User: The target is a phage tail protein from Enterobacteriaceae, possibly just one domain of it. What is the site like?

Expert: It combines helix, strand and loop residues. All structures and outcomes here come from computation, not experiment.

User: The target sequence is: MNYVYSAKNNVFFPVILLDSYKAAGWDTSDVVPVEESVQVEFTTYKKGKICTPGADGMPAWGDVPIVTPPHGDGDAVSPESLAL

The starting binder, a nanobody, is: DVQLVESGGGLVQAGGSLRVSCAASGRTSRIKAMGWFRQAPGKEREFVAAIDLIVGQPYYADSVKGRFTISRDSAKNTVYLQMNSLKPEDTAVYYCAADRRRAPGGEFVEEYYDYWGQGTQVTVSS

Backbone model:
């Protein structure tokens, strides 16, 4: 297992870097291990779909939302950075 | 308030390699993802690759997986697309794009990208 999935963040964290993300302040309390094939599937383009958390806390395919996610045009945002 | 400048395009023979780069300037602290899209003459623009700049997760179109590698240099606000085993069907204008929304799982979605570069031509001859 090279990856864990966080449904709260909708993110695949490399297992080897998980402690680094935790130290940087990410909420990693909900991570579950995933097979590499699952990570590859949900990071490969699928027309009209996005990766979204499923009801079981695993990645799933959803449709592109009708409502565009908010963005912070004009807002000051501190960068979130991780040493990689 | 963000400018994107692509470079590194050119002419290359099939089977060859090329690296294109995209440098971001301006108010770059708000950029959450950067990606590459391409458009061949007479075709719709299509997703190629993207990278989440927060966690470093790369994303690929199936047609380029295993041949193209997206990477970043966070110190320079630059992403790279290393293109190996190039084919004539890879011929296109390659556009860099940046997303300030950080819509997790939406890195494929062209409409989420707020900023676009001018494009760089990649031509693969047979």
């Amino acid at each position: 297992m090279n990856y864990v999935y966080s449904a709260k963040n909708n993110v695949f964290f490399p297992v080897i870097l998980l402690d680094s993300y935790k130290a940087a302040g990410w909420d990693t309390s909900d991570v579950v291990p995933v097979e590499e094939s699952v990570q590859v599937e949900f990071t490969t383009y699928k027309k009209g779909k996005i990766c979204t958390p499923g009801a079981d806390g695993m990645p799933a395919w959803g449709d592109v939302p009708i409502v565009t996610p908010p963005h912070g045009d004009g807002d000051a945002v501190s960068p979130e950075s991780l040493a990689l | 308030d963000v400018q994107l400048v692509e470079s590194g395009g050119g002419l290359v023979q099939a089977g060859g390699s090329l690296r294109v780069s995209c440098a971001a300037s301006g108010r770059t602290s708000r950029i959450k993802a950067m990606g590459w899209f391409r458009q061949a003459p007479g075709k719709e623009r299509e997703f190629v690759a993207a990278i989440d700049l927060i966690v470093g997760q790369p994303y690929y179109a199936d047609s380029v997986k295993g041949r193209f590698t997206i990477s970043r240099d966070s110190a320079k606000n630059t992403v790279y697309l290393q293109m190996n085993s190039l084919k004539p069907e890879d011929t296109a204008v390659y556009y860099c794009a940046a997303d300030r929304r950080r819509a997790p799982g939406g890195e494929f979605v062209e409409e989420y990208y707020d900023y676009w570069g001018q494009g760089t031509q990649v031509t693969v001859s047979s």

Numbering runs sequentially along each chain. Round one makes the binder edits R30W and Y59L. R30, in CDR1, grazes the target's A76, and Y59, in CDR2, rests on its T43. What happens?

Expert: The calculation strongly disfavors the pair, and no reliable pose emerges. Either edit could be responsible.

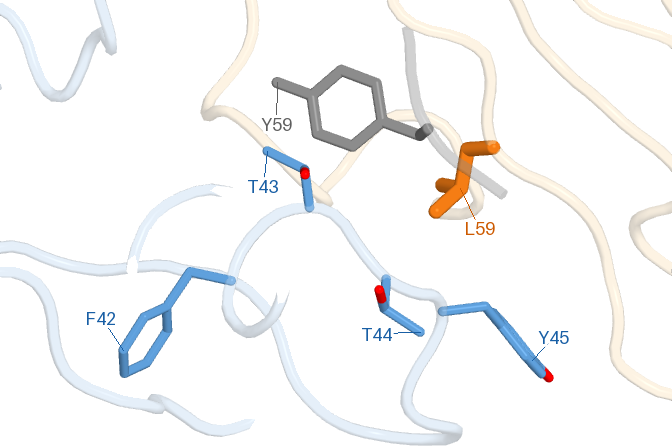
Y59L near the target's F42, T43, T44 and Y45, with the old side chain gray, the new one orange and the target blue. Dashes in these pictures mark polar contacts in a single prediction; the description keeps to bonds found in a majority of the models.

User: What about I54Q with R101L? I54 lies against the target's W26, and R101, in CDR3, against its P70.

Expert: This variant is less likely to bind, by the model. Its pose is uncertain, but polar glutamine may suit a tryptophan face less than isoleucine does.

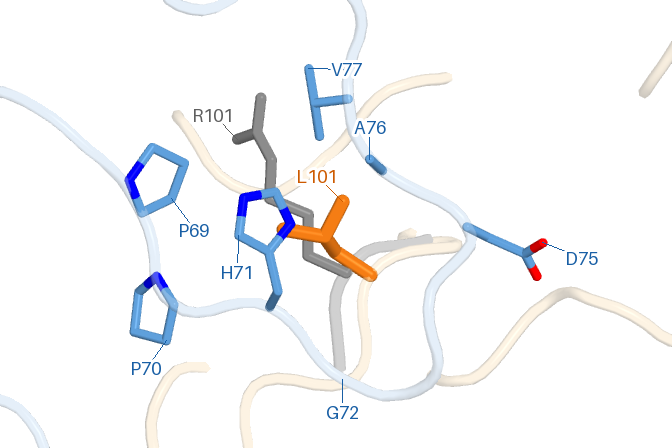
R101L near the target's P69, P70 and H71.

User: And Y59S alone, changing the residue on the target's T43?

Expert: That is a large predicted loss, with no dependable pose. Serine is probably too small to cover T43 as the ring does.

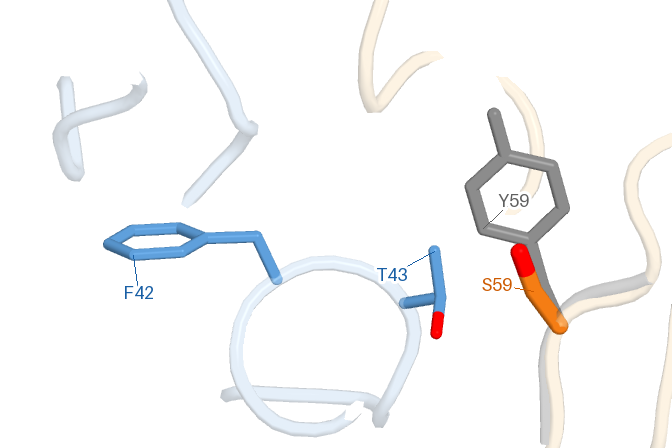
Y59S laid onto the earlier pose, beside the target's F42 and T43.

User: R30W returns with Y59A, at the positions by the target's A76 and T43.

Expert: Binding is predicted to be much weaker, and the binder cannot be placed confidently. Losing the tyrosine ring could suffice, so R30W remains hard to judge.

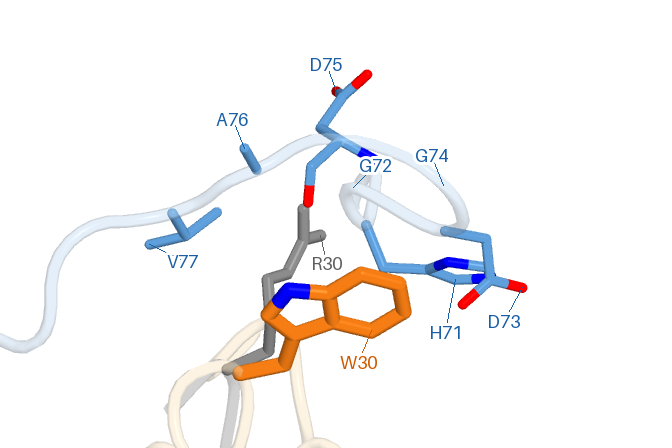
R30W laid onto the earlier pose, near the target's D73, D75 and A76.

User: Next are Y59N and G105D. Y59 covers the target's T43, and G105 hydrogen-bonds backbone to backbone with its C51.

Expert: They are predicted to be highly deleterious, leaving no settled pose. Besides the missing ring, aspartate may not fit where glycine approaches the target's strand.

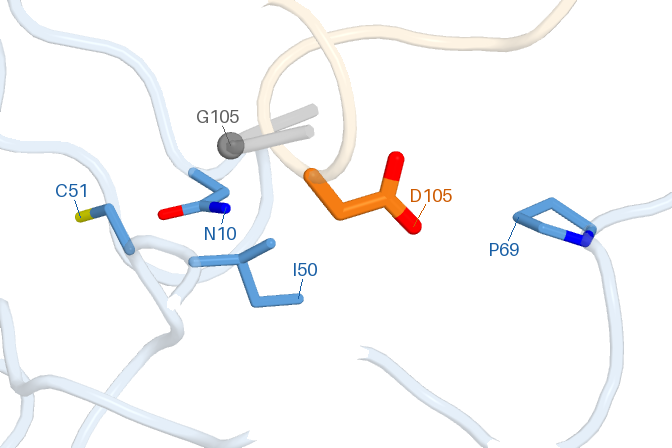
G105D laid onto the earlier pose, near the target's N10, I50 and C51.

User: How do R101S and R102I fare? R101 touches the target's P70, while R102 has no steady partner.

Expert: The calculation disfavors them, and the pose is unreliable. Removing both positive charges near the target's acidic tail may contribute.

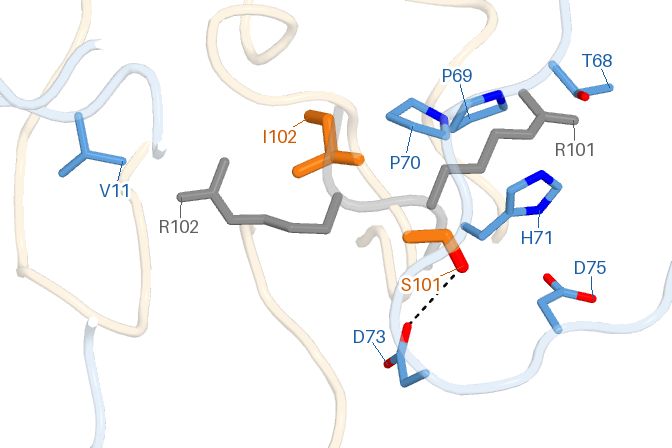
R101S and R102I near the target's P70, D73 and D75.

User: What of F108I? This CDR3 phenylalanine packs against the target's T43, T44, Y45 and W61.

Expert: It is a predicted gain and becomes the best design so far. I108 keeps only Y45, the pose shifts, and the binder's G105 loses its bond to C51. Contacts alone don't explain the gain; perhaps the smaller side chain lets the binder seat better.

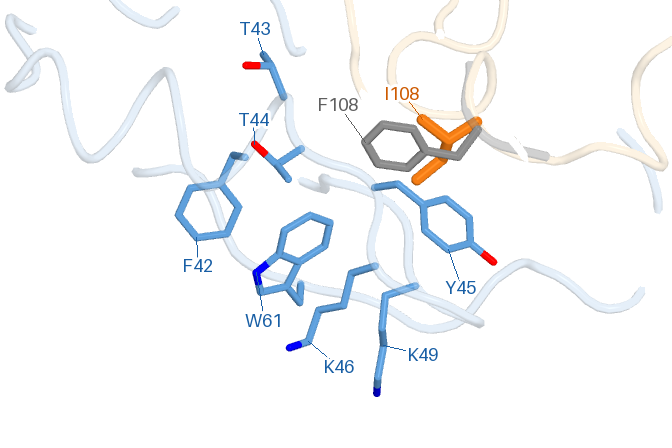
F108I near the target's T43, T44, Y45 and W61.

User: On that design, what do R101L and I108Q do? R101 now touches the target's T68, P69 and H71, hydrogen-bonding to the last, and I108 sits on its Y45.

Expert: The model finds binding far less likely and gives no trustworthy pose. Leucine cannot make that side-chain bond, and glutamine puts a polar group by an aromatic ring. Either might hurt.

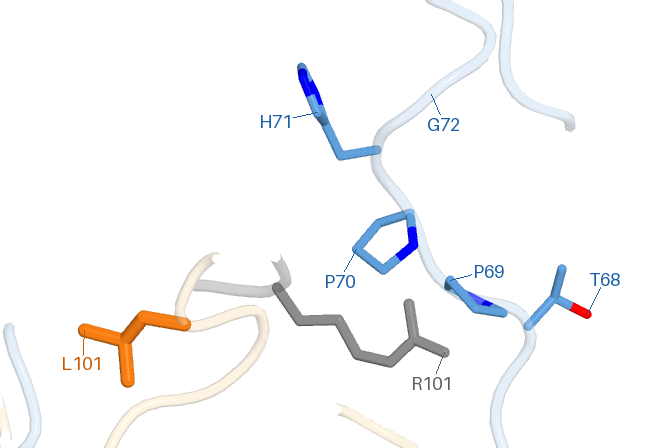
R101L near the target's T68, P69 and H71.

User: And G106L with Y112F? G106 brushes the target's I50, and Y112 lies on its T68 and P69.

Expert: The predicted loss is large. Yet L106 packs against I50, P65 and P69, and F112 adds P65 to its partners. These contacts don't account for it, though the loop may need glycine's flexibility.

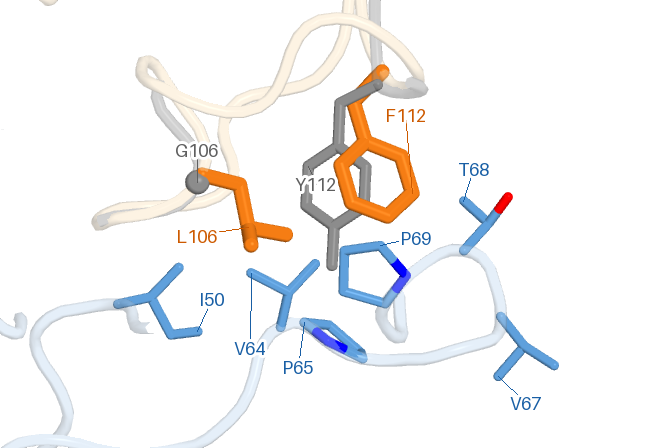
Y112F and G106L near the target's I50, P65, T68 and P69.

User: In CDR2, what about V55I and Q57N? V55 nestles among the target's V11, Y21 and W26, with a backbone hydrogen bond to Y21. Q57 touches its F12 and T43.

Expert: The pair is predicted to be neutral and is not kept. I55 retains valine's contacts and reaches F13, while N57 trades packing for a hydrogen bond to F12's backbone. Similar side chains seem tolerated here.

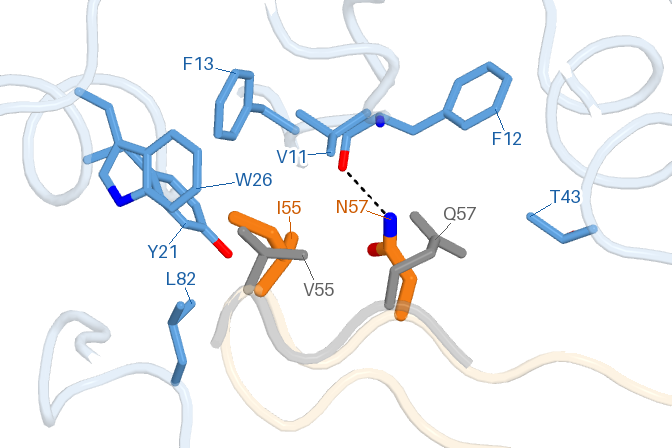
V55I and Q57N near the target's V11, F12, F13, Y21 and W26.

User: Now P104R and I108Q. P104 packs on the target's N10 and bonds to it through the backbone; I108 meets its Y45.

Expert: These are heavily disfavored by the calculation, with no clear pose. Losing proline's rigidity or isoleucine's nonpolar contact could be the cause.

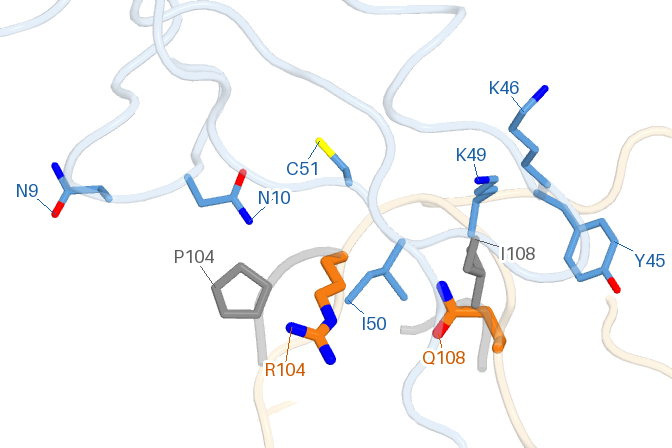
P104R and I108Q near the target's N10 and Y45.

User: What does E107G do, given that E107 has no steady contact with the target?

Expert: It is predicted to bind much more weakly. G107 only skims the target's I50, and the binder's P104 loses its hold on N10. An extra glycine probably loosens CDR3, so even a residue without a partner can matter.

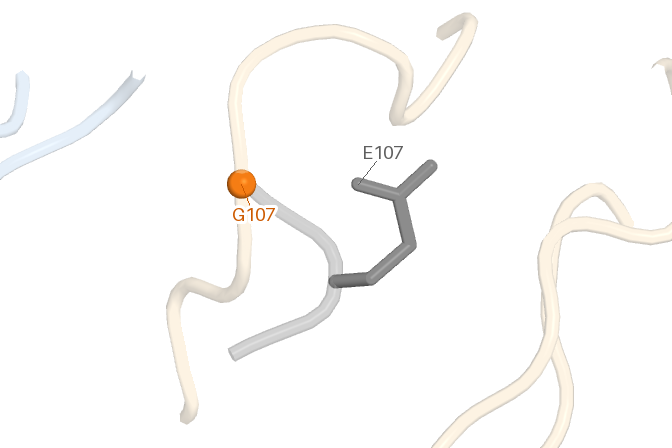
E107G with the old binder laid onto the new pose, and no target residue close enough to draw.

User: G56 also lacks a steady partner. How does G56L fare?

Expert: Predicted binding is essentially unchanged, so the best design so far stands. L56 reaches the target's L84, and the binder's R100 bonds to H71. Contacts with this possibly mobile tail may add little.

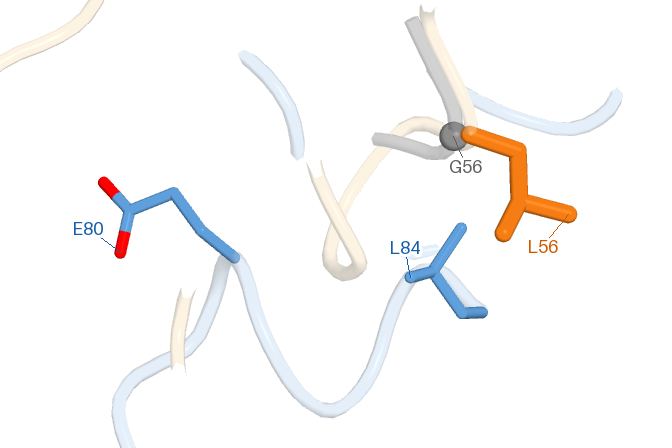
G56L near the target's E80 and L84.

User: What about Y59S now that I108 is present? Y59 still lies on the target's T43.

Expert: It is again strongly deleterious in the prediction, with no convincing pose. The tyrosine appears important in both backgrounds.

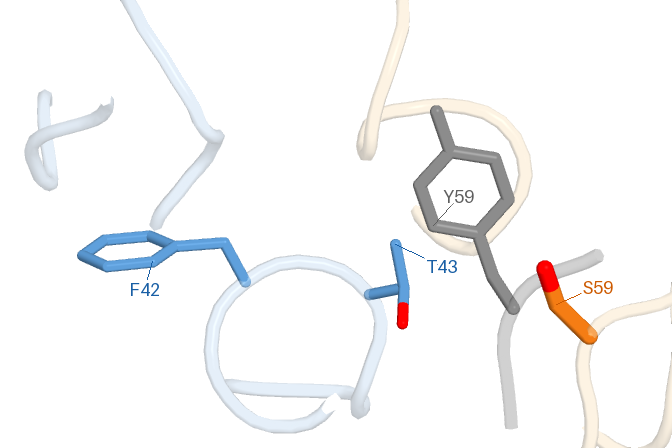
Y59S beside the target's F42 and T43.

User: And Y59H with P104T, at the contacts with the target's T43 and N10?

Expert: Binding is much less likely, by the model, and the pose is unresolved. Histidine's smaller, more polar ring may not replace tyrosine, but the loss of proline clouds that reading.

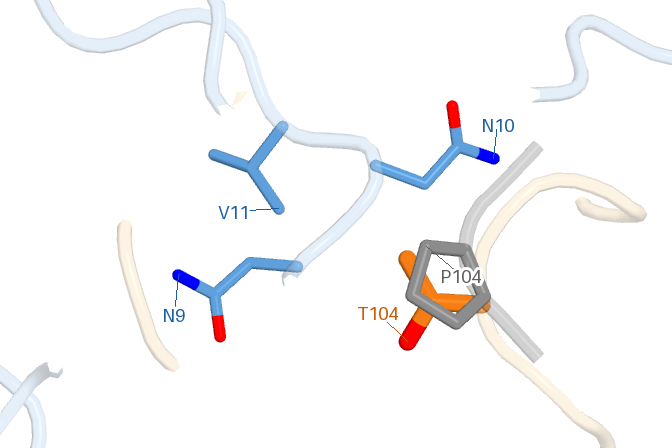
P104T laid onto the earlier pose, near the target's N9, N10 and V11.

User: Next come P58K and A103L. P58 is in light contact with the target's T43, and A103 packs on its P69.

Expert: The pair is predicted to be beneficial, giving a new best design so far. K58 still just brushes T43, and L103 edges toward the target's I50 and P65. The binder's K65 gains a hydrogen bond to V40's backbone but stops packing on T44. Leucine may suit the nonpolar patch, though neither edit can be credited alone.

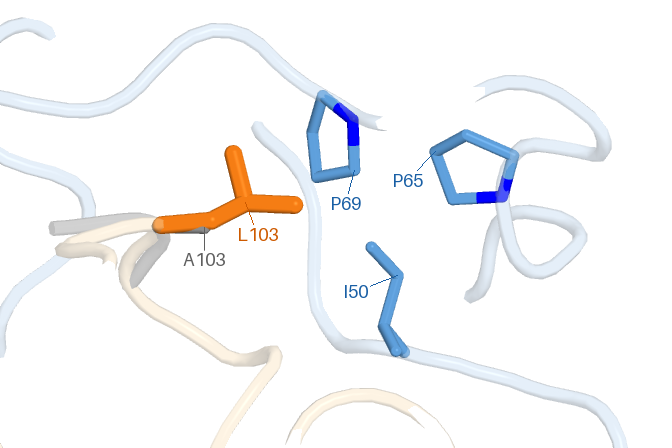
A103L near the target's I50, P65 and P69.

User: From there, what about L53A and I108F? L53 has no steady partner, and I108 touches the target's Y45.

Expert: That is a predicted loss. A53 grazes the target's L82, F108 regains T43, T44 and W61, and the pose shifts. The binder's Q57 and K65 lose their bonds to the backbones of F12 and V40, reaching Q39 and T44 instead. This fits phenylalanine seating the binder less well, although L53A may contribute.

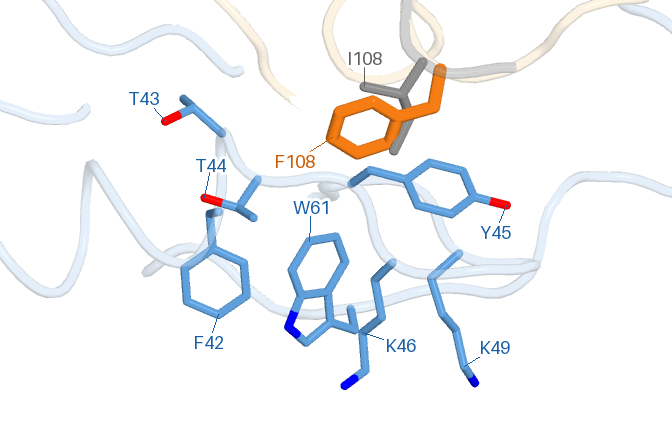
I108F near the target's T43, T44, Y45 and W61.

User: And R30S with L103F? R30 now forms a salt bridge with the target's D73, and L103 lightly touches its I50 and P65.

Expert: This variant is predicted to bind more tightly and is kept. S30 has no steady contact, and the binder's K65 loses its bond to V40, but F103 packs against I50 and P65. The ring plausibly covers that patch better, though the edits are not separated.

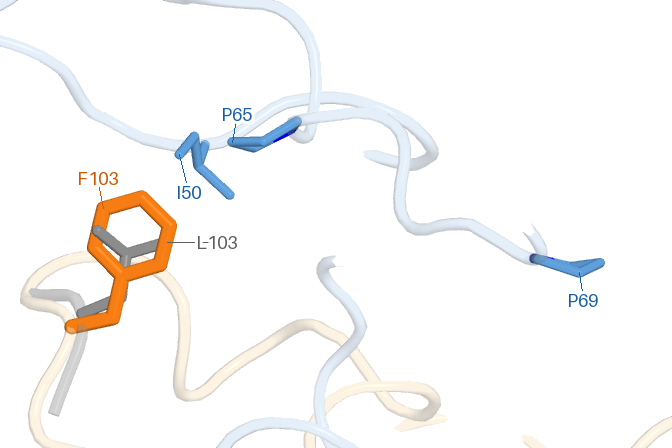
L103F near the target's I50, P65 and P69.

User: Which design is best overall?

Expert: The one carrying R30S, P58K, A103F and F108I, which the calculation strongly favors over the start: DVQLVESGGGLVQAGGSLRVSCAASGRTSSIKAMGWFRQAPGKEREFVAAIDLIVGQKYYADSVKGRFTISRDSAKNTVYLQMNSLKPEDTAVYYCAADRRRFPGGEIVEEYYDYWGQGTQVTVSS

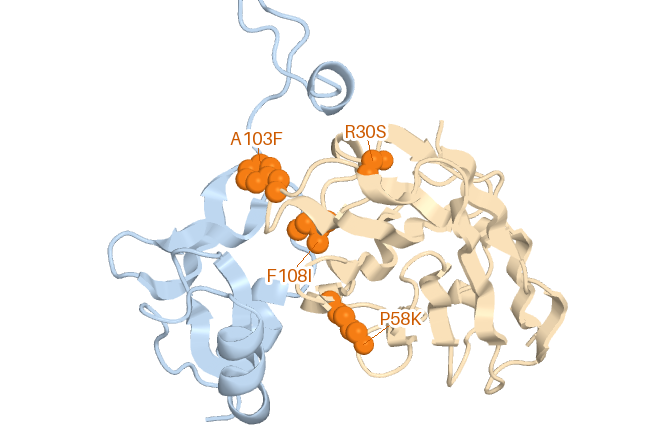
The final complex, with the target pale blue, the binder pale orange and the changed side chains as orange spheres.

User: What does this target want from a binder?

Expert: The predictions favor tyrosine at binder position 59, over the target's T43. Beside it, the binder's Y60 pairs its backbone with T43 and Y45, F47 packs on Y45, and K65 bonds to T44. Branched nonpolar residues at 54 and 55 suit the target's V11, Y21 and W26 patch, with an amide at 57 for F12's backbone.

In CDR3, they favor isoleucine over phenylalanine at 108, against the target's Y45. The preferred design also has an aromatic ring at 103 on I50 and P65, proline at 104 on N10, and V109 and Y112 on V64.

They argue against shrinking Y59 or putting glycine at 107. From paired edits, they also caution against glutamine at 54 or 108 and against replacing R101, P104, G105 or G106. Extra contacts alone do not ensure a predicted gain.